# Tuning an antibody Fv against a Fusobacterium DUF5348 protein

Our target was a DUF5348 domain-containing protein from Fusobacterium, possibly just one domain of it. The site lay mostly on strands, with a few loop residues, and mixed exposed tryptophans and aliphatic side chains with threonines and glutamates.

The target sequence: MKKEGVIFFNENLKRYDIGFTTEDNEENYGGLHAGEIFKWWNSESWKWESVRIEYNSDNDTWYLIGENNVKYPVWENMLVRI

The starting Fv: VH: QVQLQESGPGLVKPSETLSLTCTVSGGSKRFNINFWGWIRQPPGKGLEWIGSIIASSIINYNPSLKSRVTISVDTSKNQFSLKMNSMTAADTAVYYCARDDPRMRLILLSFLDQGFAYWGQGTLVTVSS VL: QSALTQPPSVSGAPGQRVAISCTGSSANIGGGNYVHWYQQLPRTAPKLLIYGNSKRPSGVPDRFSGSQSGTSASLVITGLQPEDEADYFCQSLDYSLRGTVFGTGTKVTVL

Predicted starting complex, target first:
């Protein structure tokens, strides 16, 4: 069964993470690592699209690689599914 | 307990802009993980979805209204707002704000596909000169 | 135009069973999206009655039940009571609208 959540930067883990549901009882994925694959809700196409999260050590940034190697930035509150 | 309250003018002149605010009290203050909606109901008629904001980032509008509607959130004030331009008599309706329930979201495991568990009392907006 | 179709009215005597249909399309109910139902008593805001096709929020009596099949859904009220006289609306996510669609509404009259 797939879970839907929102992307946030976890300051304790120093990496992006997924928050799943309740505000008072936060359930988190536990930190995303480079190479992990999940689905992202692309509101332009209005579809769930597969992405892989990656880290660029040259400029210290996280990014997403989608279909056809299209790159996206990572931003807070992206709707994701794992 | 989560409570929603609409506020704004009850009378709007034709061609002017409606501005409504939904204020949230009680419950969790983590606004960015909720599904919010504006819905209206003309007198004696059915419910019409105006627009929604999901996870504070995904905004969708009813296509028939999209050209003149703006929805926004202000998390510092726990407010969810609606602006609708170019009002006409056909826009006379009771306007509701509504929100999902985190506990039901845990059961359904979806943000996109939610019912509106909480509703404001509604505010009648009359468009008349 | 993109509304879920409901009968305009249904009626029954106290104690009887009534059923309210909600007919959609492959873009909404038929796309695997949940159906939610609302009861609206006169001059009040809608109240969530059924969510996720068949689940009842706390405080909703078990004489209300929901189901979904194909592109349609149904709300059933058994043991009809005078306080059930209200308008009832279904709701689903709709991929062609990129948003929410409500049903046309059904007035339940208790005879």
């Amino acid at each position: 069964m797939k879970k839907e959540g929102v992307i946030f930067f976890n300051e304790n883990l120093k990496r992006y993470d997924i928050g799943f549901t309740t505000e008072d009882n936060e359930e988190n994925y536990g930190g995303l690592h480079a190479g992990e694959i999940f689905k992202w809700w692309n509101s332009e196409s209005w579809k769930w699209e597969s992405v892989r999260i990656e880290y660029n050590s040259d400029n210290d940034t996280w990014y997403l690689i989608g279909e056809n190697n299209v790159k996206y930035p990572v931003w807070e509150n992206m709707l994701v599914r794992i | 307990q989560v409570q929603l309250q609409e506020s704004g003018p009850g009378l709007v002149k034709p061609s002017e802009t409606l501005s409504l605010t939904c204020t949230v009290s009680g419950g969790s203050k983590r606004f960015n993980i909720n599904f919010w909606g504006w819905i209206r109901q003309p007198p004696g008629k059915g419910l019409e979805w105006i627009g929604s904001i999901i996870a504070s980032s995904i905004i969708n509008y009813n296509p028939s209204l999209k050209s003149r509607v703006t929805i926004s959130v202000d998390t510092s004030k726990n407010q969810f707002s609606l602006k609708m331009n170019s009002m006409t008599a056909a826009d006379t309706a009771v306007y509701y704000c509504a929100r999902d329930d985190p506990r039901m979201r845990l059961i359904l495991l979806s943000f996109l596909d939610q019912g509106f568990a909480y509703w404001g009392q509604g505010t009648l907006v009359t468009v008349s000169s | 135009q993109s509304a879920l179709t409901q009968p305009p009215s249904v009626s029954g005597a106290p104690g009887q069973r009534v059923a309210i249909s909600c007919t959609g399309s492959s873009a909404n109910i038929g796309g695997g999206n949940y159906v939610h139902w609302y009861q609206q008593l006169p001059r009040t805001a809608p109240k969530l009655l059924i969510y996720g096709n068949s689940k009842r929020p706390s405080g909703v009596p078990d004489r209300f039940s929901g189901s979904q099949s194909g592109t349609s859904a149904s709300l059933v009220i058994t043991g009809l009571q005078p306080e059930d006289e209200a308008d009832y609306f279904c709701q689903s996510l709709d991929y062609s609208l990129r948003g929410t669609v409500f049903g046309t509404g059904t007035k339940v009259t208790v005879l």

Everything we will see, structures and binding outcomes alike, was computed rather than measured. Numbering runs sequentially along each chain, not by an antibody scheme. Binder residues carry VH or VL, and residues without a prefix belong to the target.

At the outset, CDR-H1 lay against Thr21, Glu23, Glu26 and Asn77, CDR-H2 and CDR-H3 shared Trp41 and Leu79, and CDR-L3 rested on Trp46. A script chose the mutations, and each mutant was compared with the best design so far, which we will call the template.

## 1. VH positions 55 and 56

We began with VH p.Ala55Ser and p.Ser56Ala in CDR-H2, which were predicted to be tolerated. VH Ala55 had only grazed the target, whereas serine hydrogen-bonded to the Asn77 backbone. VH Ala56 made no lasting contact, and VH Ser57 stopped packing against Asn77. These small changes perhaps cancelled, and the template stayed.

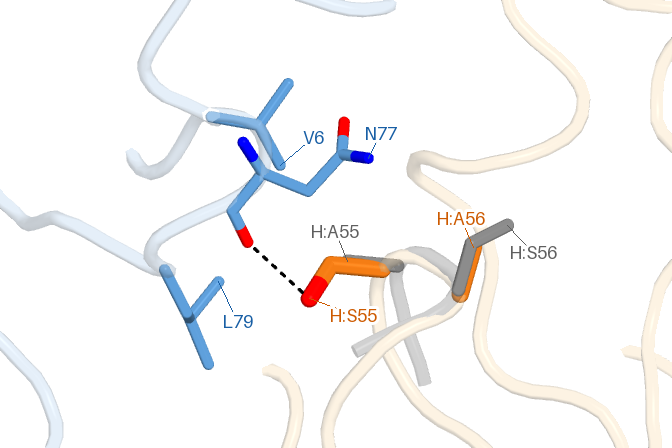
VH p.Ala55Ser and p.Ser56Ala near Val6, Asn77 and Leu79, with old side chains gray, new ones orange and target residues blue. Each close-up shows one of several predicted models, with close polar atoms joined by dashes; the text follows the consensus of the predictions, so the two can differ.

## 2. VH position 32 and VL position 98

VH p.Asn32Asp with VL p.Arg98His had an essentially neutral predicted effect, leaving the template unchanged. In CDR-H1, aspartate gave up the hydrogen bond to Asn77. In CDR-L3, histidine lost the bond to the Glu44 backbone but still lay against Trp46. Apparently neither bond was essential here.

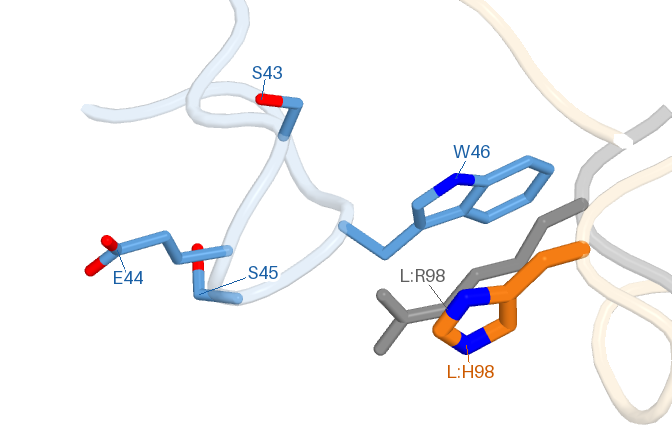
VL p.Arg98His beside Ser43, Glu44, Ser45 and Trp46.

## 3. VH positions 111 and 112

In CDR-H3, VH p.Phe111Ile and p.Leu112Tyr were predicted to be severely damaging and were dropped. The original pair had covered Glu4, Gly5, Trp41 and Leu79. The mutant could not be placed reliably, so we can only suspect that exchanging both shapes spoiled a hydrophobic fit.

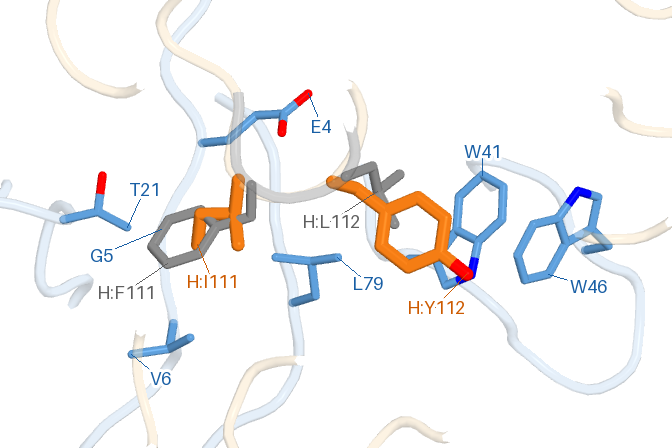
VH p.Phe111Ile and p.Leu112Tyr with Glu4, Gly5, Trp41 and Leu79.

## 4. VH positions 56 and 112

VH p.Ser56Leu and p.Leu112Pro brought a large predicted gain and became the template. VH Leu56 merely brushed Asn77, as serine had. VH Pro112 kept Trp41 and exchanged Leu79 for Trp46. Proline sits well against aromatic rings and restricts the backbone, so it may have settled CDR-H3, although we cannot separate the two mutations. Elsewhere, VH Arg105 formed a salt bridge with Glu4, while VH Ser57 left Asn77 and VH Asp101 came near the like-charged Glu23.

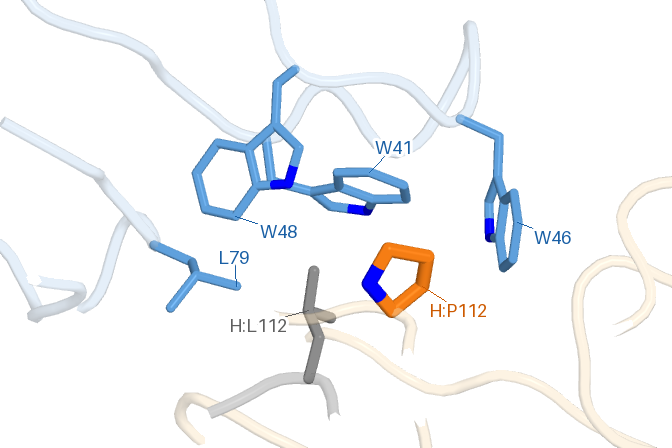
VH p.Leu112Pro among Trp41, Trp46, Trp48 and Leu79.

## 5. VH positions 56 and 111

Next came VH p.Leu56Val and p.Phe111Tyr, whose predicted effect was probably negative; we kept the template. Valine packed more closely on Asn77. But VH Phe111 had by now been nestled against Trp41, Trp48 and Leu79, with backbone hydrogen bonds to Glu4 and Trp48, and tyrosine only skimmed the surface. Its hydroxyl may have been hard to accommodate there.

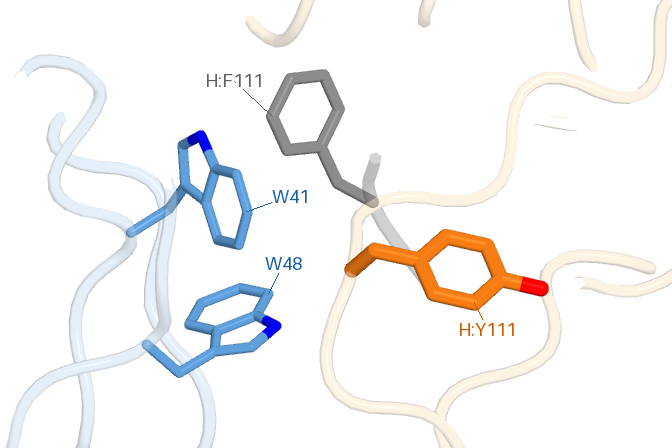
VH p.Phe111Tyr near Trp41 and Trp48, with the old binder laid onto the new pose.

## 6. VH positions 33 and 111

VH p.Ile33Met with p.Phe111Asp was predicted to destabilize the complex strongly and was set aside. In CDR-H1, methionine retained Val6 and Thr21 but lost Phe20. Aspartate held none of the phenylalanine's contacts. A small charged group is a poor substitute for a ring among tryptophans, making it the likelier cause.

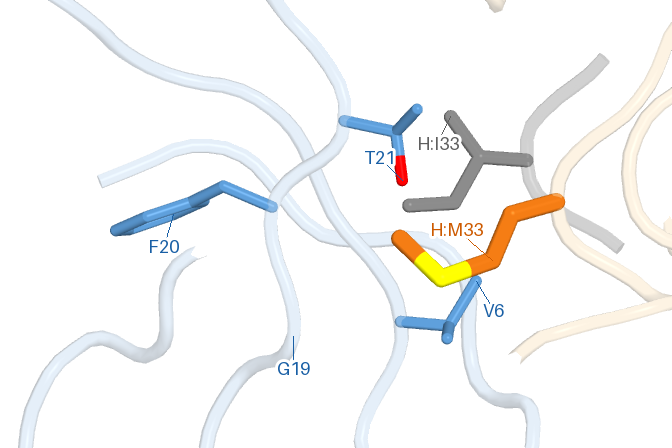
VH p.Ile33Met beside Val6, Gly19, Phe20 and Thr21.

## 7. VH positions 33 and 34

The neighbouring mutations VH p.Ile33Leu and p.Asn34Tyr were predicted to be advantageous, and both were carried forward. Leucine kept Val6 and Phe20, released Thr21, and reached Gly19 and Glu26. Where asparagine had made no stable contact, tyrosine covered Thr21 and hydrogen-bonded to Glu26. VH Ser28 also bonded to Glu26, VH Phe35 met Leu79, and VH Ala55 met Val6. Together, the mutations seemed to spread CDR-H1 across the strands.

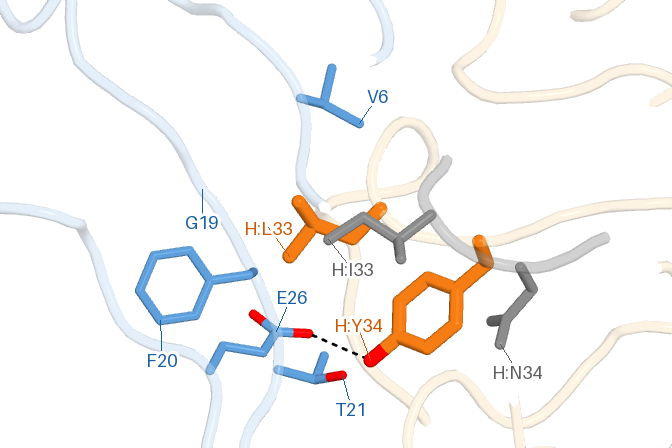
VH p.Ile33Leu and p.Asn34Tyr with Val6, Gly19, Phe20, Thr21 and Glu26.

## 8. VH positions 34 and 60

With VH p.Tyr34Ser and p.Asn60Tyr we saw a large predicted loss, and neither was retained. In CDR-H2, asparagine had simply rested on Trp46, while tyrosine added Ser43 and hydrogen bonds to Trp41 and Trp46. However, VH Ser34 reached neither Thr21 nor Glu26, and VH Ser28 and VH Leu33 also left Glu26. The loosening of CDR-H1 plausibly outweighed the new contacts.

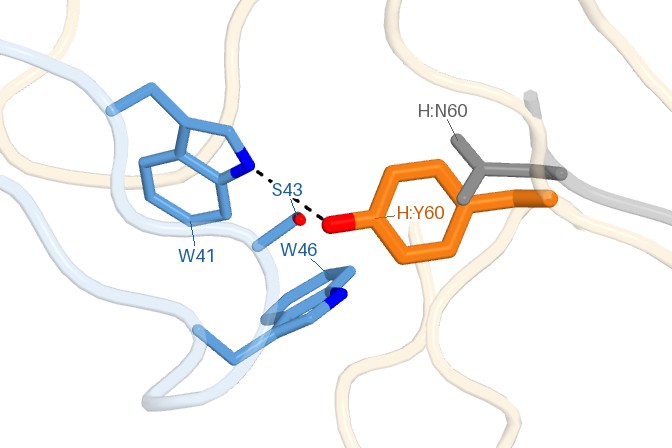
VH p.Asn60Tyr beside Trp41, Ser43 and Trp46.

## 9. VH position 33 and VL position 95

VH p.Leu33Gly with VL p.Tyr95Phe proved far inferior by the score, so the template stood. Either ring at VL position 95 only grazed Trp46. Glycine, lacking a side chain, surrendered the leucine's packing, and VH Asn32 and VH Ala55 lost Val6 too. That points toward position 33, though it was not changed alone.

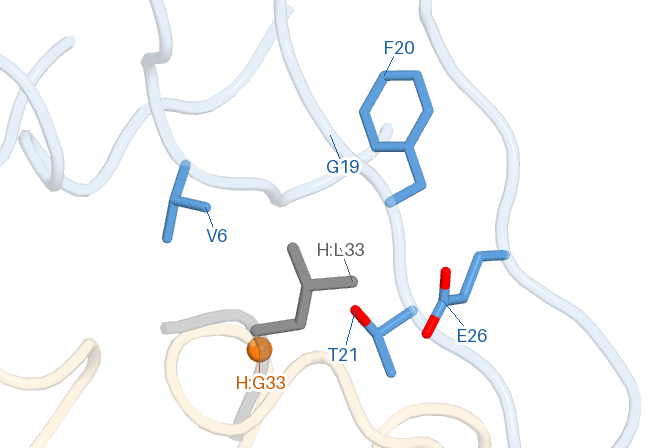
VH p.Leu33Gly against Val6, Gly19, Phe20, Thr21 and Glu26.

## 10. VH positions 56 and 112

For VH p.Leu56Ile and p.Pro112Leu, the predicted effect was negative, and we did not keep them. VH position 56 remained marginal beside Asn77. Proline had been contacting Trp41, Trp48 and Leu79, and leucine missed Trp48. CDR-H3 gained contacts from Thr21 to Glu23 but lost the salt bridge to Glu4. This fitted the idea that proline helped position the loop.

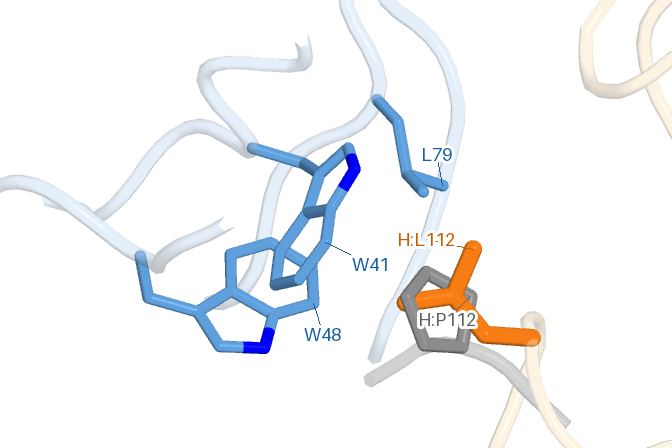
VH p.Pro112Leu with Trp41, Trp48 and Leu79.

## 11. VH positions 58 and 110

VH p.Ile58Glu and p.Ser110Val were predicted to destabilize the complex and were discarded. Glutamate traded isoleucine's packing on Trp41 and Leu79 for a hydrogen bond to Trp41 and contact with Ser43. Valine lost the backbone bond that serine had made to Trp48. Either a charge beside the hydrophobic patch or a shifted CDR-H3 backbone could have been responsible.

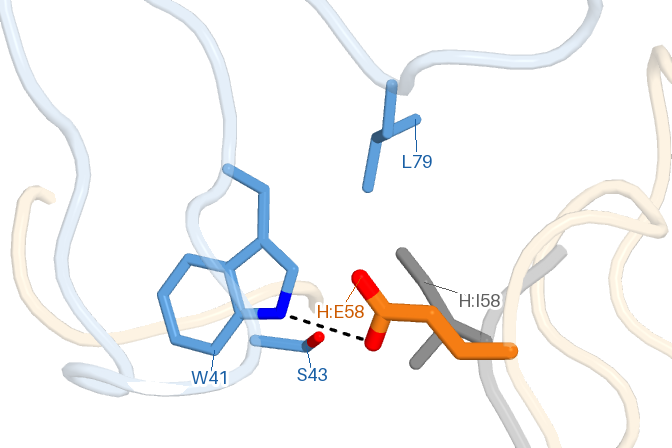
VH p.Ile58Glu near Trp41, Ser43 and Leu79.

## 12. VH positions 30 and 56

The pair VH p.Arg30Gln and p.Leu56Thr was predicted to be very damaging, and the template remained. Arginine had lain against Glu26 and bonded to Asn28; glutamine turned to Thr21. Threonine gained a hydrogen bond to Asn77, and CDR-H3 gained salt bridges to Glu23 and Asp24. Yet VH Ser28 and VH Leu33 let go of Glu26, suggesting that the long, positive arginine had helped hold CDR-H1 there.

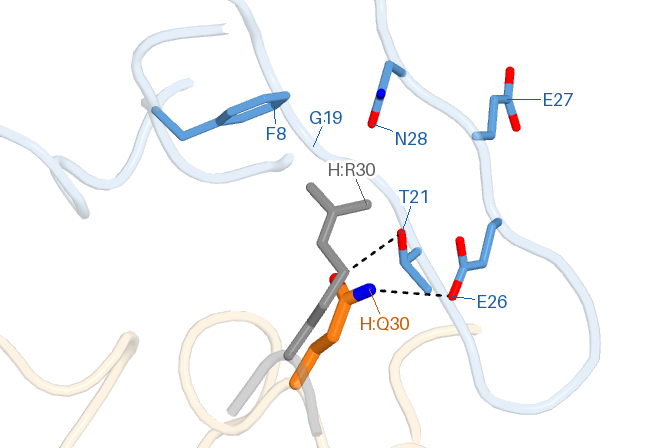
VH p.Arg30Gln with Thr21, Glu26 and Asn28.

## 13. VH positions 102 and 109

VH p.Pro102Ala and p.Leu109Gln, both in CDR-H3, were predicted to stabilize the complex and gave us a new template. Alanine kept proline's contact with Thr21 and added Thr22. Leucine had only brushed Trp48 and Arg81, whereas glutamine hydrogen-bonded to Arg81 through its own backbone. Meanwhile, VH Arg105 lost its salt bridge to Glu4, and VH Ile58 moved from Trp41 to Ser43. The loop may have seated better, but these mixed changes do not fully explain the result.

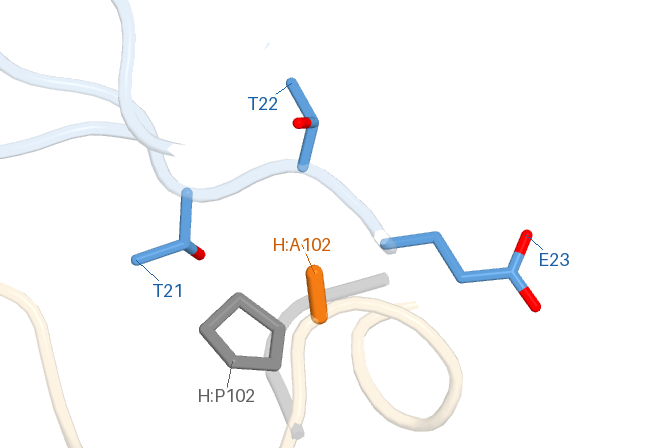
VH p.Pro102Ala beside Thr21, Thr22 and Glu23.

## 14. VH positions 32 and 33

VH p.Asn32Arg with p.Leu33Phe gave a steep predicted loss and was not adopted. Arginine preserved the contacts with Val6 and Asn77 and added a salt bridge to Glu76. Phenylalanine kept Val6 and Gly19 but lost Thr21 and Glu26, and VH Tyr34 no longer bonded to Glu26. The rigid ring perhaps displaced its neighbour.

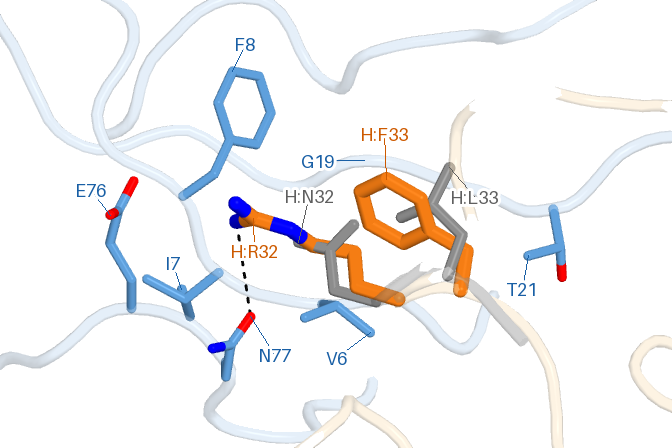
VH p.Asn32Arg and p.Leu33Phe with Val6, Gly19, Thr21, Glu76 and Asn77.

## 15. VH position 33 and VL position 95

The predicted effect of VH p.Leu33Arg and VL p.Tyr95Arg was strongly negative, so both were dropped. The leucine had spanned Val6, Gly19, Thr21 and Glu26, and the tyrosine had rested on Trp46. No dependable pose emerged for the mutant. Putting charges into two packing positions was a possible cause.

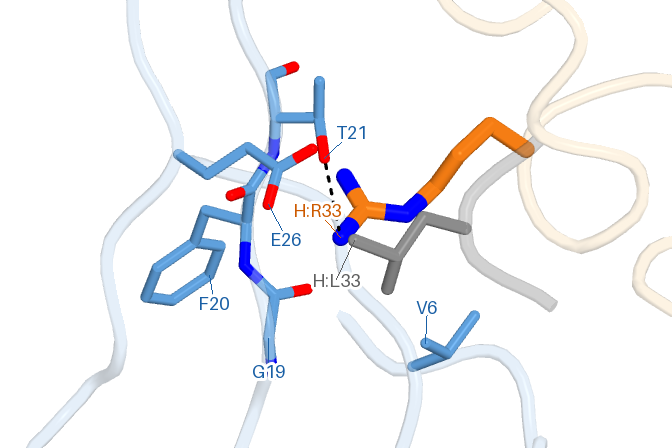
VH p.Leu33Arg with Val6, Gly19, Thr21 and Glu26.

## 16. VH positions 33 and 103

VH p.Leu33Ile and p.Arg103Lys came out markedly inferior by the score, and the template held. Isoleucine retained only Thr21, lysine lost arginine's contact with Glu23, and VH Phe35 left Leu79. Isoleucine branches closer to the backbone than leucine, which may have limited its reach, but the lysine could also have contributed.

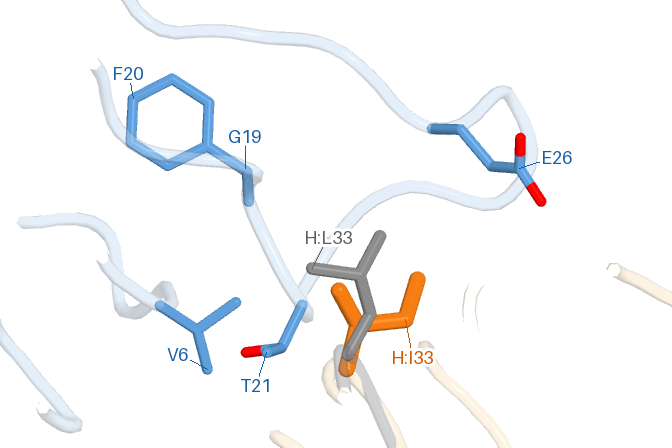
VH p.Leu33Ile beside Val6, Gly19, Thr21 and Glu26.

## The resulting design and what the target wants

The best design was mutant 13, predicted to be far superior to the start, with a confidently modelled interface. It carried VH p.Ile33Leu, p.Asn34Tyr, p.Ser56Leu, p.Pro102Ala, p.Leu109Gln and p.Leu112Pro, with VL unchanged.

Its sequence: VH: QVQLQESGPGLVKPSETLSLTCTVSGGSKRFNLYFWGWIRQPPGKGLEWIGSIIALSIINYNPSLKSRVTISVDTSKNQFSLKMNSMTAADTAVYYCARDDARMRLILQSFPDQGFAYWGQGTLVTVSS VL: QSALTQPPSVSGAPGQRVAISCTGSSANIGGGNYVHWYQQLPRTAPKLLIYGNSKRPSGVPDRFSGSQSGTSASLVITGLQPEDEADYFCQSLDYSLRGTVFGTGTKVTVL

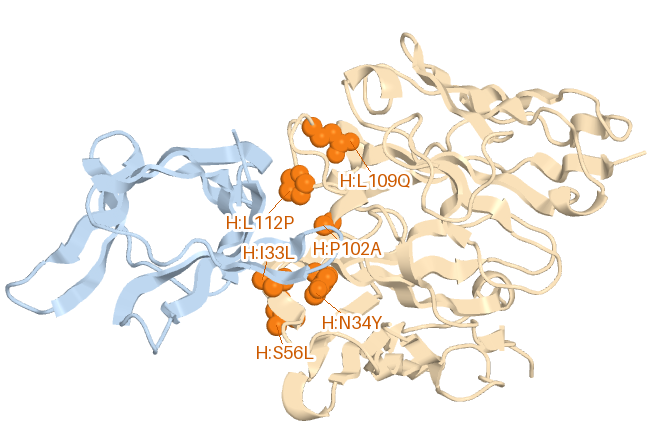
The whole final complex, with the target pale blue, the binder pale orange and side chains that differ from the start as orange spheres.

So what did the predictions favor? Since mutations always came in pairs, these preferences are inferences.

On the strands around Val6, Gly19, Thr21 and Glu26, they favored a well-seated CDR-H1: leucine at VH 33 for packing, tyrosine at VH 34 to cover Thr21 and bond to Glu26, and arginine at VH 30 alongside Glu26.

Around Trp41, Trp46, Trp48 and Leu79, they favored nonpolar rings, with phenylalanine at VH 111 and proline at VH 112, supported by backbone hydrogen bonds from VH Gln109 to Arg81 and VH Ser110 to Trp48. A small alanine at VH 102 suited Thr21 and Thr22. Leucine at VH 56 accompanied a predicted gain, but hardly touched the target.

The predictions discouraged charged residues at the packing positions VH 33, 58 and 111, replacing VH Leu33 even with its isomer, and shrinking VH Tyr34. Extra salt bridges and hydrogen bonds did not rescue mutants in which CDR-H1 had loosened its hold on Glu26.